# Designing an antibody Fv against a DUF6504 protein

The target was a DUF6504 domain-containing protein from Bacillota, of which this sequence may represent a single domain.

Target sequence: MSRILNRPVDVTTGPDGRPAAFRFAGGRERVCAVLDTWMETGRWWEQEPELIAYRVETESGGVFELNFIPREQRWLLYKAYD

The binder was an antibody Fv, a pair of heavy and light variable domains.

Starting design: VH: DVQLQESGPSLVKPSQTLSLTCSVTGDSVLHGLRSWIRKFPGNRLEYMGYVDHDGDTGYNPSLKSRISITRDTSKNQYYLDLNSVTTEDTATYYCANTLYFYWGQGTLVTVSA VL: DIVLTQSPATLSVTPGNSVSLSCRASQSVEENLHWYQQKSHESPRLLIKYAKTLASGIPSRFSGSGSGTDFTLSINSVETEDFGMYFCQQDYEENRTFGGGTKLEIK

Here is the predicted structure of the unmutated complex.
């Protein structure tokens, strides 16, 4: 079971720019693995993707999706899995 | 250019299934949050539900077992099926990508005996 | 469900004047509140996303404020093209809801 959250969130990134930590449900979630990543763009000739998605596993055992919107420099906590 | 276009019947009889298609151009149907929204006479908007990139769905509880949202990636389309319609289902139906805030033009569906 | 209450229901204004439209949520939606404009026979047009962020291509006379339960859409120096319906919408919960709308009409 999953929930679409789509909420603005501050994400702490690691040296490689991948997400390392974020806040959820009043607590800090630490990323222990990036399970998958993909990009969404409507046009191949654009140099910057419209969105970069990360599916992550946290130390608490949760699975989440984080979206980064480069044009807005915005992170969204997009989806939480059970 | 991203475009969403609704298609389907404009008139449906009570007790039948209302079936609509959203054709997506300029983007993959797998991207974003593929939603259906309707506007009743009197300007009331109602969110109906979605299908996401994983194929997971979420539906408005008021529509419960009457609604189904599906997709066909080979056609780059997604669909609304609303069973057992009544005249209260008369509305303009929109498909929308609610992650990126793109809307179709809407299609009026009248449910009448 | 989170109920969004918009007020006033109808707002009559002379072009050139400024207006504010209210949206109140029955429980906190944090910043997950969006504003749309809808003119007759058109699709909803996004004006403001996440309470305060102006959508691409929207004139700067539109602005949004608030968080939690009380939100305001402001239009500075209303133009004739601004008349129509205005809706707030929340996506804080899975079951997204819209406000009942405010009709902005020419005085």
């Amino acid at each position: 079971m999953s929930r679409i959250l789509n909420r603005p969130v501050d994400v702490t990134t690691g040296p490689d720019g991948r997400p390392a930590a974020f806040r959820f449900a009043g607590g800090r979630e630490r990323v222990c693995a990036v399970l998958d990543t993909w990009m969404e763009t409507g046009r191949w000739w654009e140099q910057e993707p419209e969105l970069i998605a990360y599916r992550v596993e946290t130390e608490s055992g949760g699975v989440f999706e984080l979206n980064f919107i480069p044009r807005e420099q915005r992170w969204l906590l997009y989806k939480a899995y059970d | 250019d991203v475009q969403l276009q609704e298609s389907g019947p404009s008139l449906v009889k009570p007790s039948q299934t209302l079936s609509l298609t959203c054709s997506v151009t300029g983007d993959s149907v797998l991207h974003g949050l593929r939603s259906w929204i309707r506007k009743f006479p009197g300007n009331r908007l109602e969110y109906m539900g979605y299908v996401d990139h994983d194929g997971d769905t979420g539906y408005n509880p008021s529509l419960k077992s009457r609604i189904s949202i599906t997709r066909d990636t080979s056609k780059n389309q997604y669909y609304l099926d609303l069973n057992s319609v009544t005249t209260e289902d008369t509305a303009t139906y929109y498909c929308a990508n609610t992650l990126y805030f793109y809307w179709g033009q809407g299609t009026l569906v009248t449910v009448s005996a | 469900d989170i109920v969004l209450t918009q007020s006033p229901a109808t707002l009559s204004v002379t072009p050139g004047n400024s207006v504010s439209l209210s949206c109140r949520a029955s429980q906190s939606v944090e910043e997950n509140l969006h504003w749309y404009q809808q003119k007759s026979h058109e699709s909803p047009r996004l004006l403001i996303k996440y309470a305060k962020t102006l959508a691409s291509g929207i004139p700067s006379r539109f602005s949004g404020s608030g968080s939690g339960t009380d939100f305001t859409l402001s239009i500075n120096s209303v133009e004739t093209e601004d008349f129509g319906m205005y809706f707030c919408q929340q996506d804080y919960e899975e079951n997204r809801t819209f406000g009942g709308g405010t009709k902005l009409e020419i005085k």

The site comprised the target's N-terminal strand and following loop, from Ser2 to Pro8, together with strand residues including Glu40, Arg55, Arg74, Tyr78 and Lys79. Binder residues carry the prefix H: or L:, and target residues have none. Numbering is sequential along each chain rather than following an antibody scheme.

All structures and binding outcomes described here came from computation, not measurement. Each variant was made from and compared with the reference, the best design up to that point.

## The heavy-chain edge and the light-chain loops

H:H31S left predicted binding about the same. In CDR-H1, H:His31 had packed against Glu40, and the smaller serine hydrogen-bonded to it instead. One modest contact apparently substituted for another, and the starting design remained the reference.

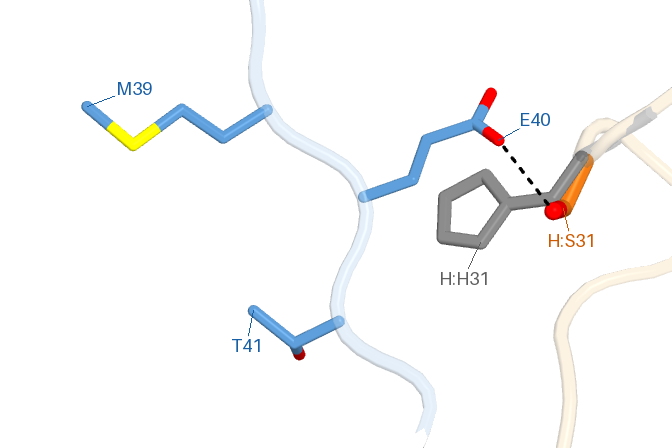
H:H31S near Met39, Glu40 and Thr41, with the old side chain gray, the new one orange and target residues blue. Each close-up shows one of several predicted models, with close polar atoms joined by dashes; the text counts only contacts that most of the models share.

L:Y50S seemed to hurt binding in the model. In CDR-L2, L:Tyr50 had hydrogen-bonded to Asn6 and packed against Pro8 and Leu76, whereas serine only grazed Arg74. L:Asn32 also lost its packing on Arg7, and L:Thr53 its hydrogen bond to Arg74. Serine was probably too short to cover this surface, and a new bond from H:His53 to Arg55 did not compensate.

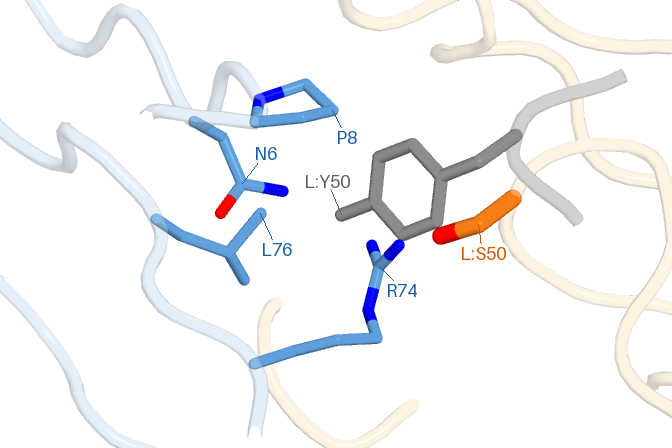
L:Y50S with Asn6, Pro8, Arg74 and Leu76.

The predicted effect of H:D52V/L:Y50V was that binding became much weaker. Valine removed the charge with which H:Asp52, in CDR-H2, had paired with Lys79, and it also replaced the long L:Tyr50 with a short, branched side chain. No reliable complex was obtained, and the loss could not be assigned to either change.

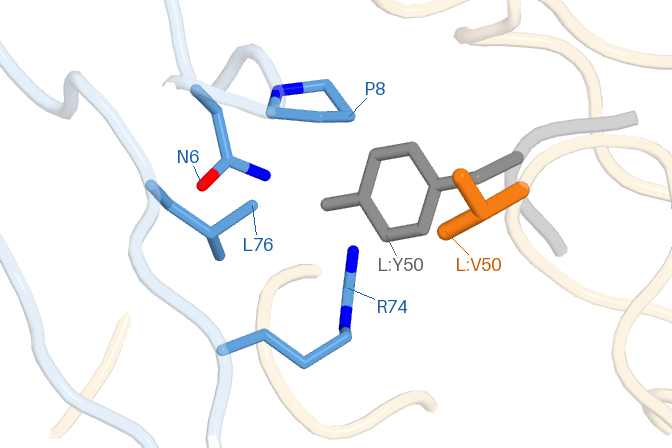
L:Y50V with Asn6, Pro8, Arg74 and Leu76.

In this binder, L:E94L reduced predicted binding. L:Glu94, in CDR-L3, had packed on Arg3 and hydrogen-bonded to the backbone of Ile4, while leucine made only slight contact with Ile4. A hydrocarbon side chain cannot accept a hydrogen bond and may have been a poor match for this polar stretch.

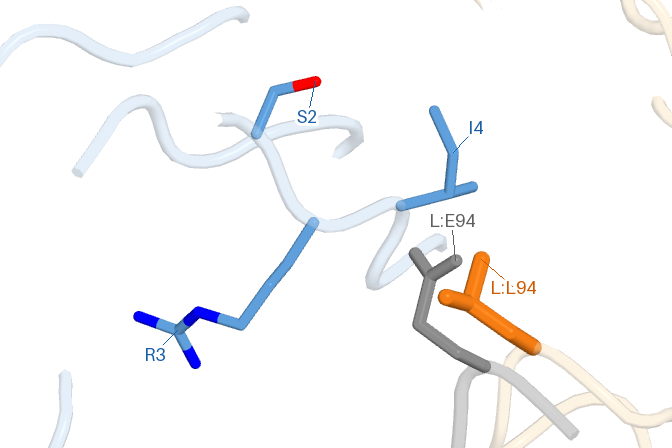
L:E94L beside Ser2, Arg3 and Ile4.

What H:Y100T/L:Y50E produced was much weaker computed binding. In CDR-H3, threonine packed on Glu40, Glu50 and Leu51 but lacked the hydrogen bond from H:Tyr100 to Glu40. L:Glu50 kept the packing on Pro8 and Leu76 and formed a salt bridge with Arg74, but lost the bond to Asn6. It also lay near Glu72, and H:Asp27 now lay near Glu40. Repulsion and lost hydrogen bonds may together have outweighed the new salt bridge.

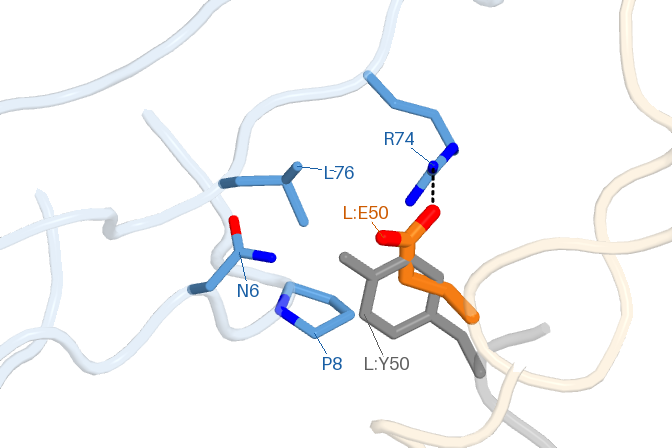
L:Y50E with Asn6, Pro8, Arg74 and Leu76.

H:Y50W/L:Y50G greatly weakened predicted binding. Tryptophan in CDR-H2 packed on Ile4 as H:Tyr50 had, but glycine made no lasting contact in place of L:Tyr50. The uncovered surface around Pro8 was a plausible cause, although tryptophan was never tested alone.

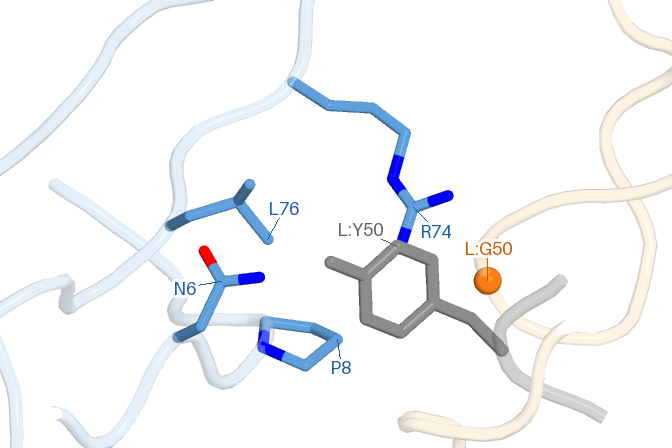
L:Y50G with Asn6, Pro8, Arg74 and Leu76.

H:H31R/L:N32L seemed to hurt modelled binding severely. H:Arg31 added salt bridges to Glu40 and Glu50. In CDR-L1, leucine still packed on Arg7 but could not reproduce the hydrogen bond from L:Asn32 to the Asn6 backbone. L:Tyr50 bonded to that backbone instead, while L:Asp91 lost its bond to Asn6 and L:Tyr92 its packing on Arg7. The contacts suggested a disturbed fit around the target's loop.

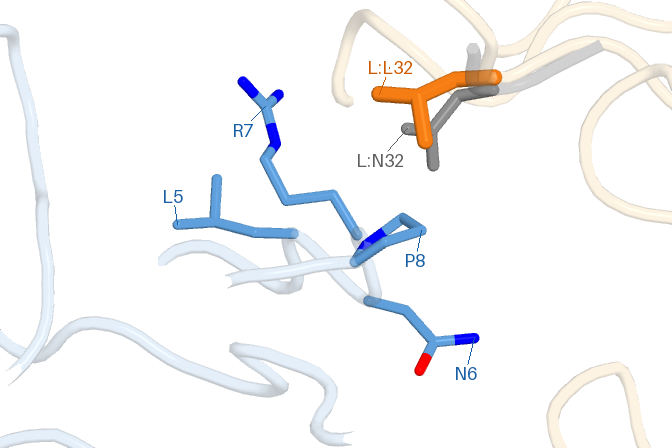
L:N32L beside Leu5, Asn6, Arg7 and Pro8.

The effect of H:Y100N/L:N32F was much weaker predicted binding. Asparagine removed the ring that had rested on Glu50 and Leu51, and phenylalanine placed a bulky nonpolar group where L:Asn32 had bonded to the target's backbone. Either could have been harmful, and the model gave no dependable arrangement to inspect.

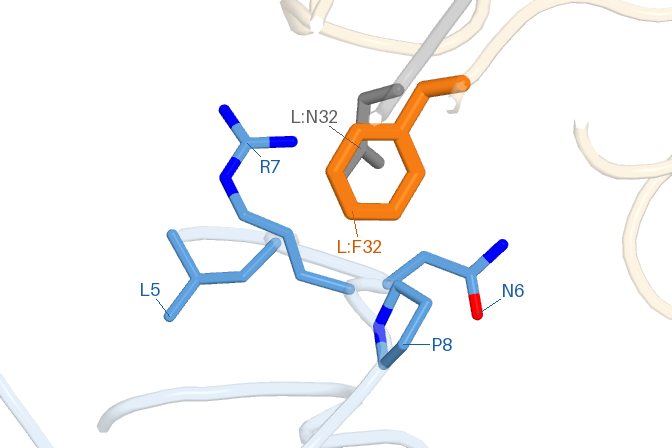
L:N32F beside Leu5, Asn6, Arg7 and Pro8.

## CDR-H1 and CDR-L1

On its own, H:H31R did not appreciably alter predicted binding. Arginine kept the packing on Glu40, hydrogen-bonded to the Thr41 backbone and formed a salt bridge with Glu50. These additions brought no clear benefit, perhaps because charged groups must give up water to pair. The result also pointed to L:N32L as the damaging change in H:H31R/L:N32L.

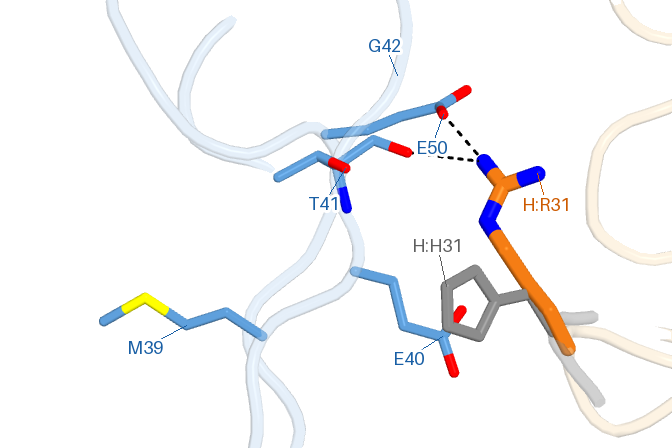
H:H31R with Met39, Glu40, Thr41, Gly42 and Glu50.

What H:L30E produced was tighter predicted binding. H:Leu30 had made no persistent target contact, and glutamate only brushed Glu40, while H:His53 gained packing on Tyr78. The direct contacts did not explain the gain, which may have come from a subtle repositioning of the loops. This variant became the reference, and all later variants carried H:Glu30.

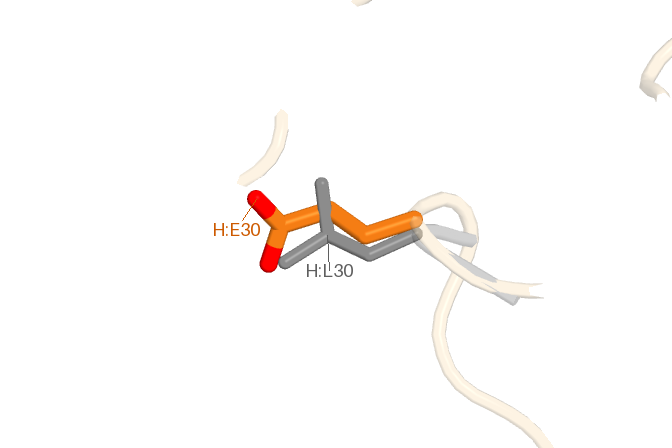
H:L30E, with no target residue close enough to be drawn.

L:N32E greatly weakened predicted binding. The bond to the Asn6 backbone and the packing on Arg7 gave way to a complex too uncertain to interpret. Glutamate might have seemed a natural partner for Arg7, but it is longer than asparagine and cannot donate a hydrogen bond when charged. Polarity alone apparently did not suffice here.

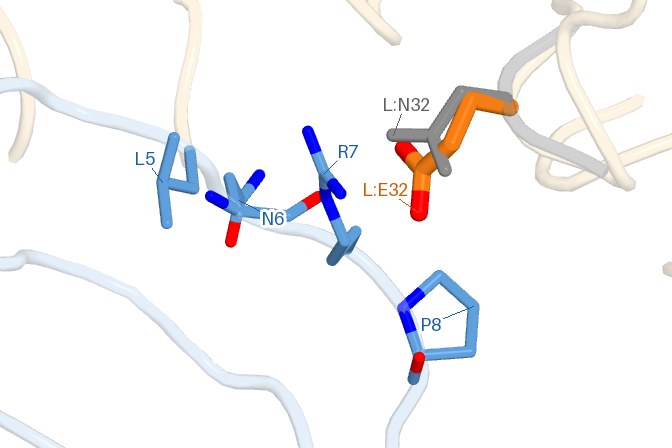
L:N32E beside Leu5, Asn6, Arg7 and Pro8.

## CDR-H2 and its neighbours

H:D56L seemed to hurt binding in the model. H:Asp56 had hydrogen-bonded to Ser2 and formed a salt bridge with Lys79. Leucine packed on Ser2 and Ile4 instead, and L:Glu94 lost its bond to the Ile4 backbone. Nonpolar packing appeared to be a poor exchange for an acid beside the lysine.

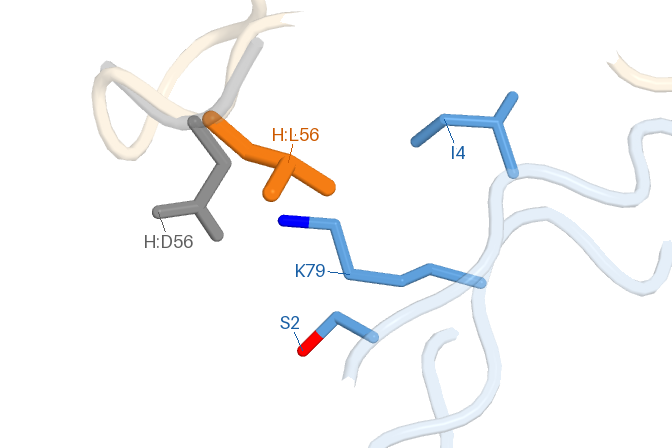
H:D56L with Ser2, Ile4 and Lys79.

The computed effect of H:D52E/H:Y100F was that binding became weaker. The longer H:Glu52 kept the salt bridge to Lys79 and bonded to Tyr78, but gave up the packing on Ile4 that aspartate made in this reference. Phenylalanine still packed on Glu40 and Leu51 but lacked the hydroxyl that had bonded to Glu40. H:His53 also lost contact with Tyr78, and L:Glu94 its bond to Ile4. Both changes were conservative, and their effects could not be separated.

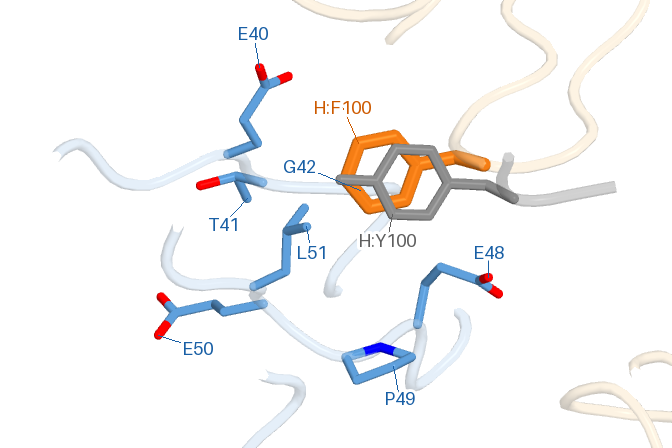
H:Y100F with Glu40, Thr41, Gly42, Glu48, Pro49, Glu50 and Leu51.

In this binder, H:D52Q reduced predicted binding. Glutamine packed on and hydrogen-bonded to Lys79, but the salt bridge and the Ile4 contact were gone. Nearby, H:Asp54 lost its salt bridge to Arg55 and its bond to Tyr81, and H:His53 no longer packed on Tyr78. The short aspartate probably helped to position the whole loop as well as supplying charge.

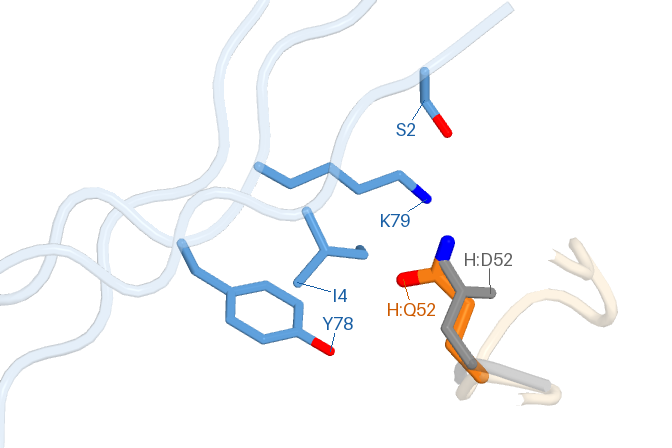
H:D52Q with Ser2, Ile4, Tyr78 and Lys79.

What H:H31S produced, now alongside H:Glu30, was essentially unaltered computed binding. Packing on Glu40 was again exchanged for a hydrogen bond, supporting the view that this position was tolerant. Histidine was retained.

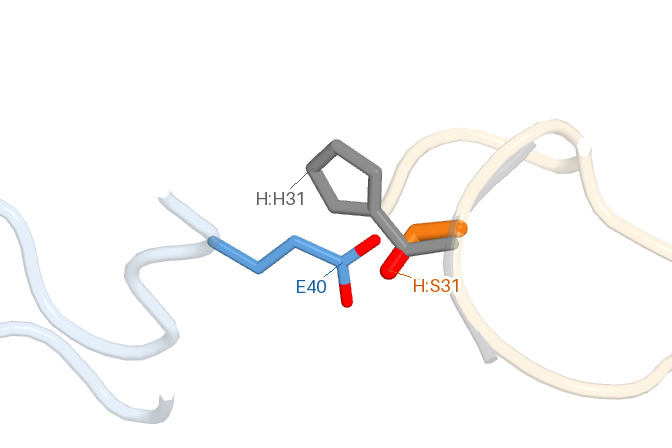
H:H31S beside Glu40.

## The light chain along the N-terminal segment

L:E94I greatly weakened predicted binding. Glutamate had bonded to the Ile4 backbone, whereas isoleucine made no sustained target contact. Together with the leucine result, this suggested that the position was unsuited to aliphatic side chains.

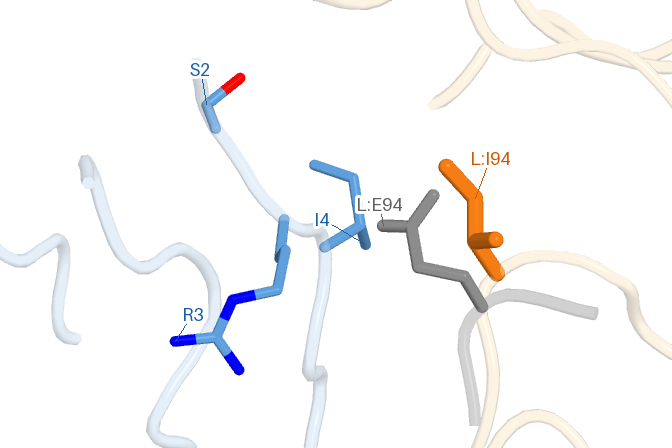
L:E94I beside Ser2, Arg3 and Ile4.

L:Y92F seemed to matter little for modelled binding. This CDR-L3 residue packed on Arg7 and hydrogen-bonded to it through its own backbone, and phenylalanine preserved both interactions. The hydroxyl therefore appeared dispensable, and the reference stayed as it was.

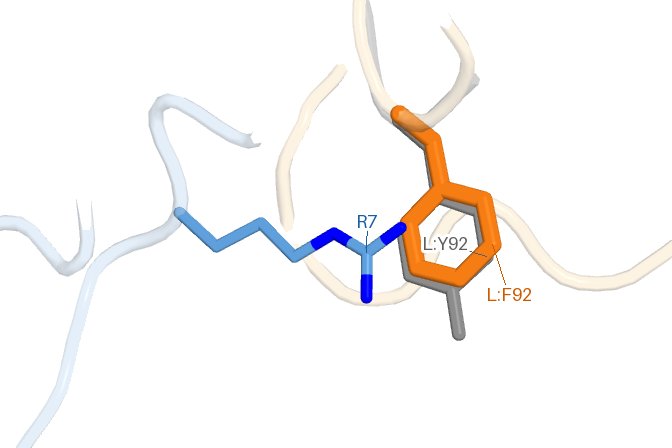
L:Y92F beside Arg7.

The predicted effect of L:N32S/L:Y50M was that binding became much stronger. Serine kept the hydrogen bond to the Asn6 backbone but gave up packing on Arg7. Methionine packed on Pro8, without the tyrosine's contacts to Asn6, Arg74 and Leu76. The binder shifted on the target, so that L:Glu30 reached Pro8, L:Glu31 formed a salt bridge with Arg74, and H:Tyr50 bonded to the Ile4 backbone. The hydrogen bonds from L:Thr53 to Arg74 and from L:Glu94 to Ile4 were lost.

A smaller polar residue and a flexible nonpolar one may have let the loops settle into a better fit, but neither change was tested alone. Both were kept.

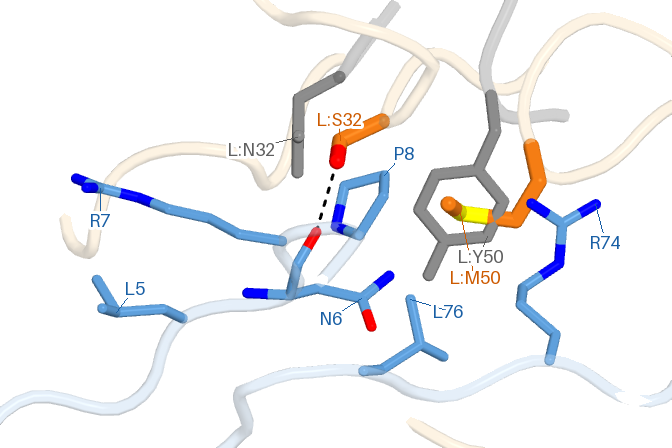
L:N32S/L:Y50M with Leu5, Asn6, Arg7, Pro8, Arg74 and Leu76.

## What the target favored

The best design combined H:L30E with L:N32S/L:Y50M. It was predicted to bind far better than the starting design, with a confidently modelled interface.

Final design: VH: DVQLQESGPSLVKPSQTLSLTCSVTGDSVEHGLRSWIRKFPGNRLEYMGYVDHDGDTGYNPSLKSRISITRDTSKNQYYLDLNSVTTEDTATYYCANTLYFYWGQGTLVTVSA VL: DIVLTQSPATLSVTPGNSVSLSCRASQSVEESLHWYQQKSHESPRLLIKMAKTLASGIPSRFSGSGSGTDFTLSINSVETEDFGMYFCQQDYEENRTFGGGTKLEIK

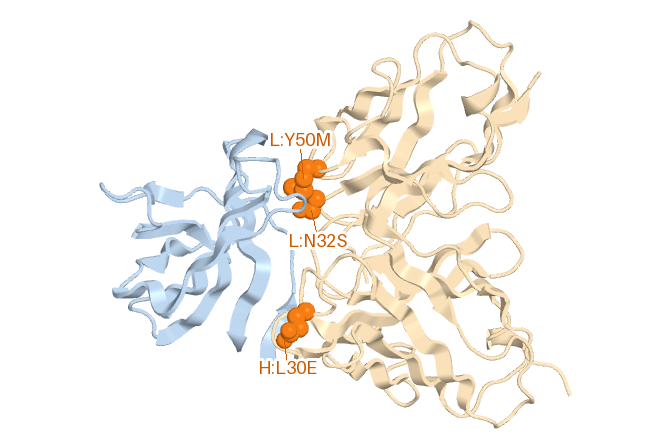
The final complex, with the target pale blue, the binder pale orange and side chains that differ from the start shown as orange spheres.

The predictions favored hydrogen bonding to the backbone of the target's N-terminal segment. In the final model, H:Tyr50 and L:Arg96 bonded to Ile4, and L:Ser32 and L:Asp91 to Asn6, while L:Tyr92 packed on Arg7. Position L:32 suited a small, neutral polar side chain, since variants with leucine, phenylalanine or glutamate fared much worse. At L:50, tyrosine was workable and methionine, paired with L:Ser32, was preferred, whereas every variant with a short or acidic residue there lost ground. Glutamate at L:94 was favored over leucine and isoleucine, even though its backbone bond did not survive the final shift.

Around Lys79 and Arg55, the predictions favored keeping the aspartates at H:52, H:54 and H:56, and replacing H:Asp52 with glutamine or H:Asp56 with leucine was unfavorable. Tyrosine at H:100, bonded to Glu40 and packed on Leu51, was the safest choice, although its replacements were only tested alongside other changes. Glutamate was favored over leucine at H:30 despite little direct contact. H:31 tolerated serine or arginine, and L:92 tolerated phenylalanine. Overall, the models favored preserving backbone hydrogen bonds and the acidic CDR-H2 loop, and an added salt bridge did not by itself signal a better design.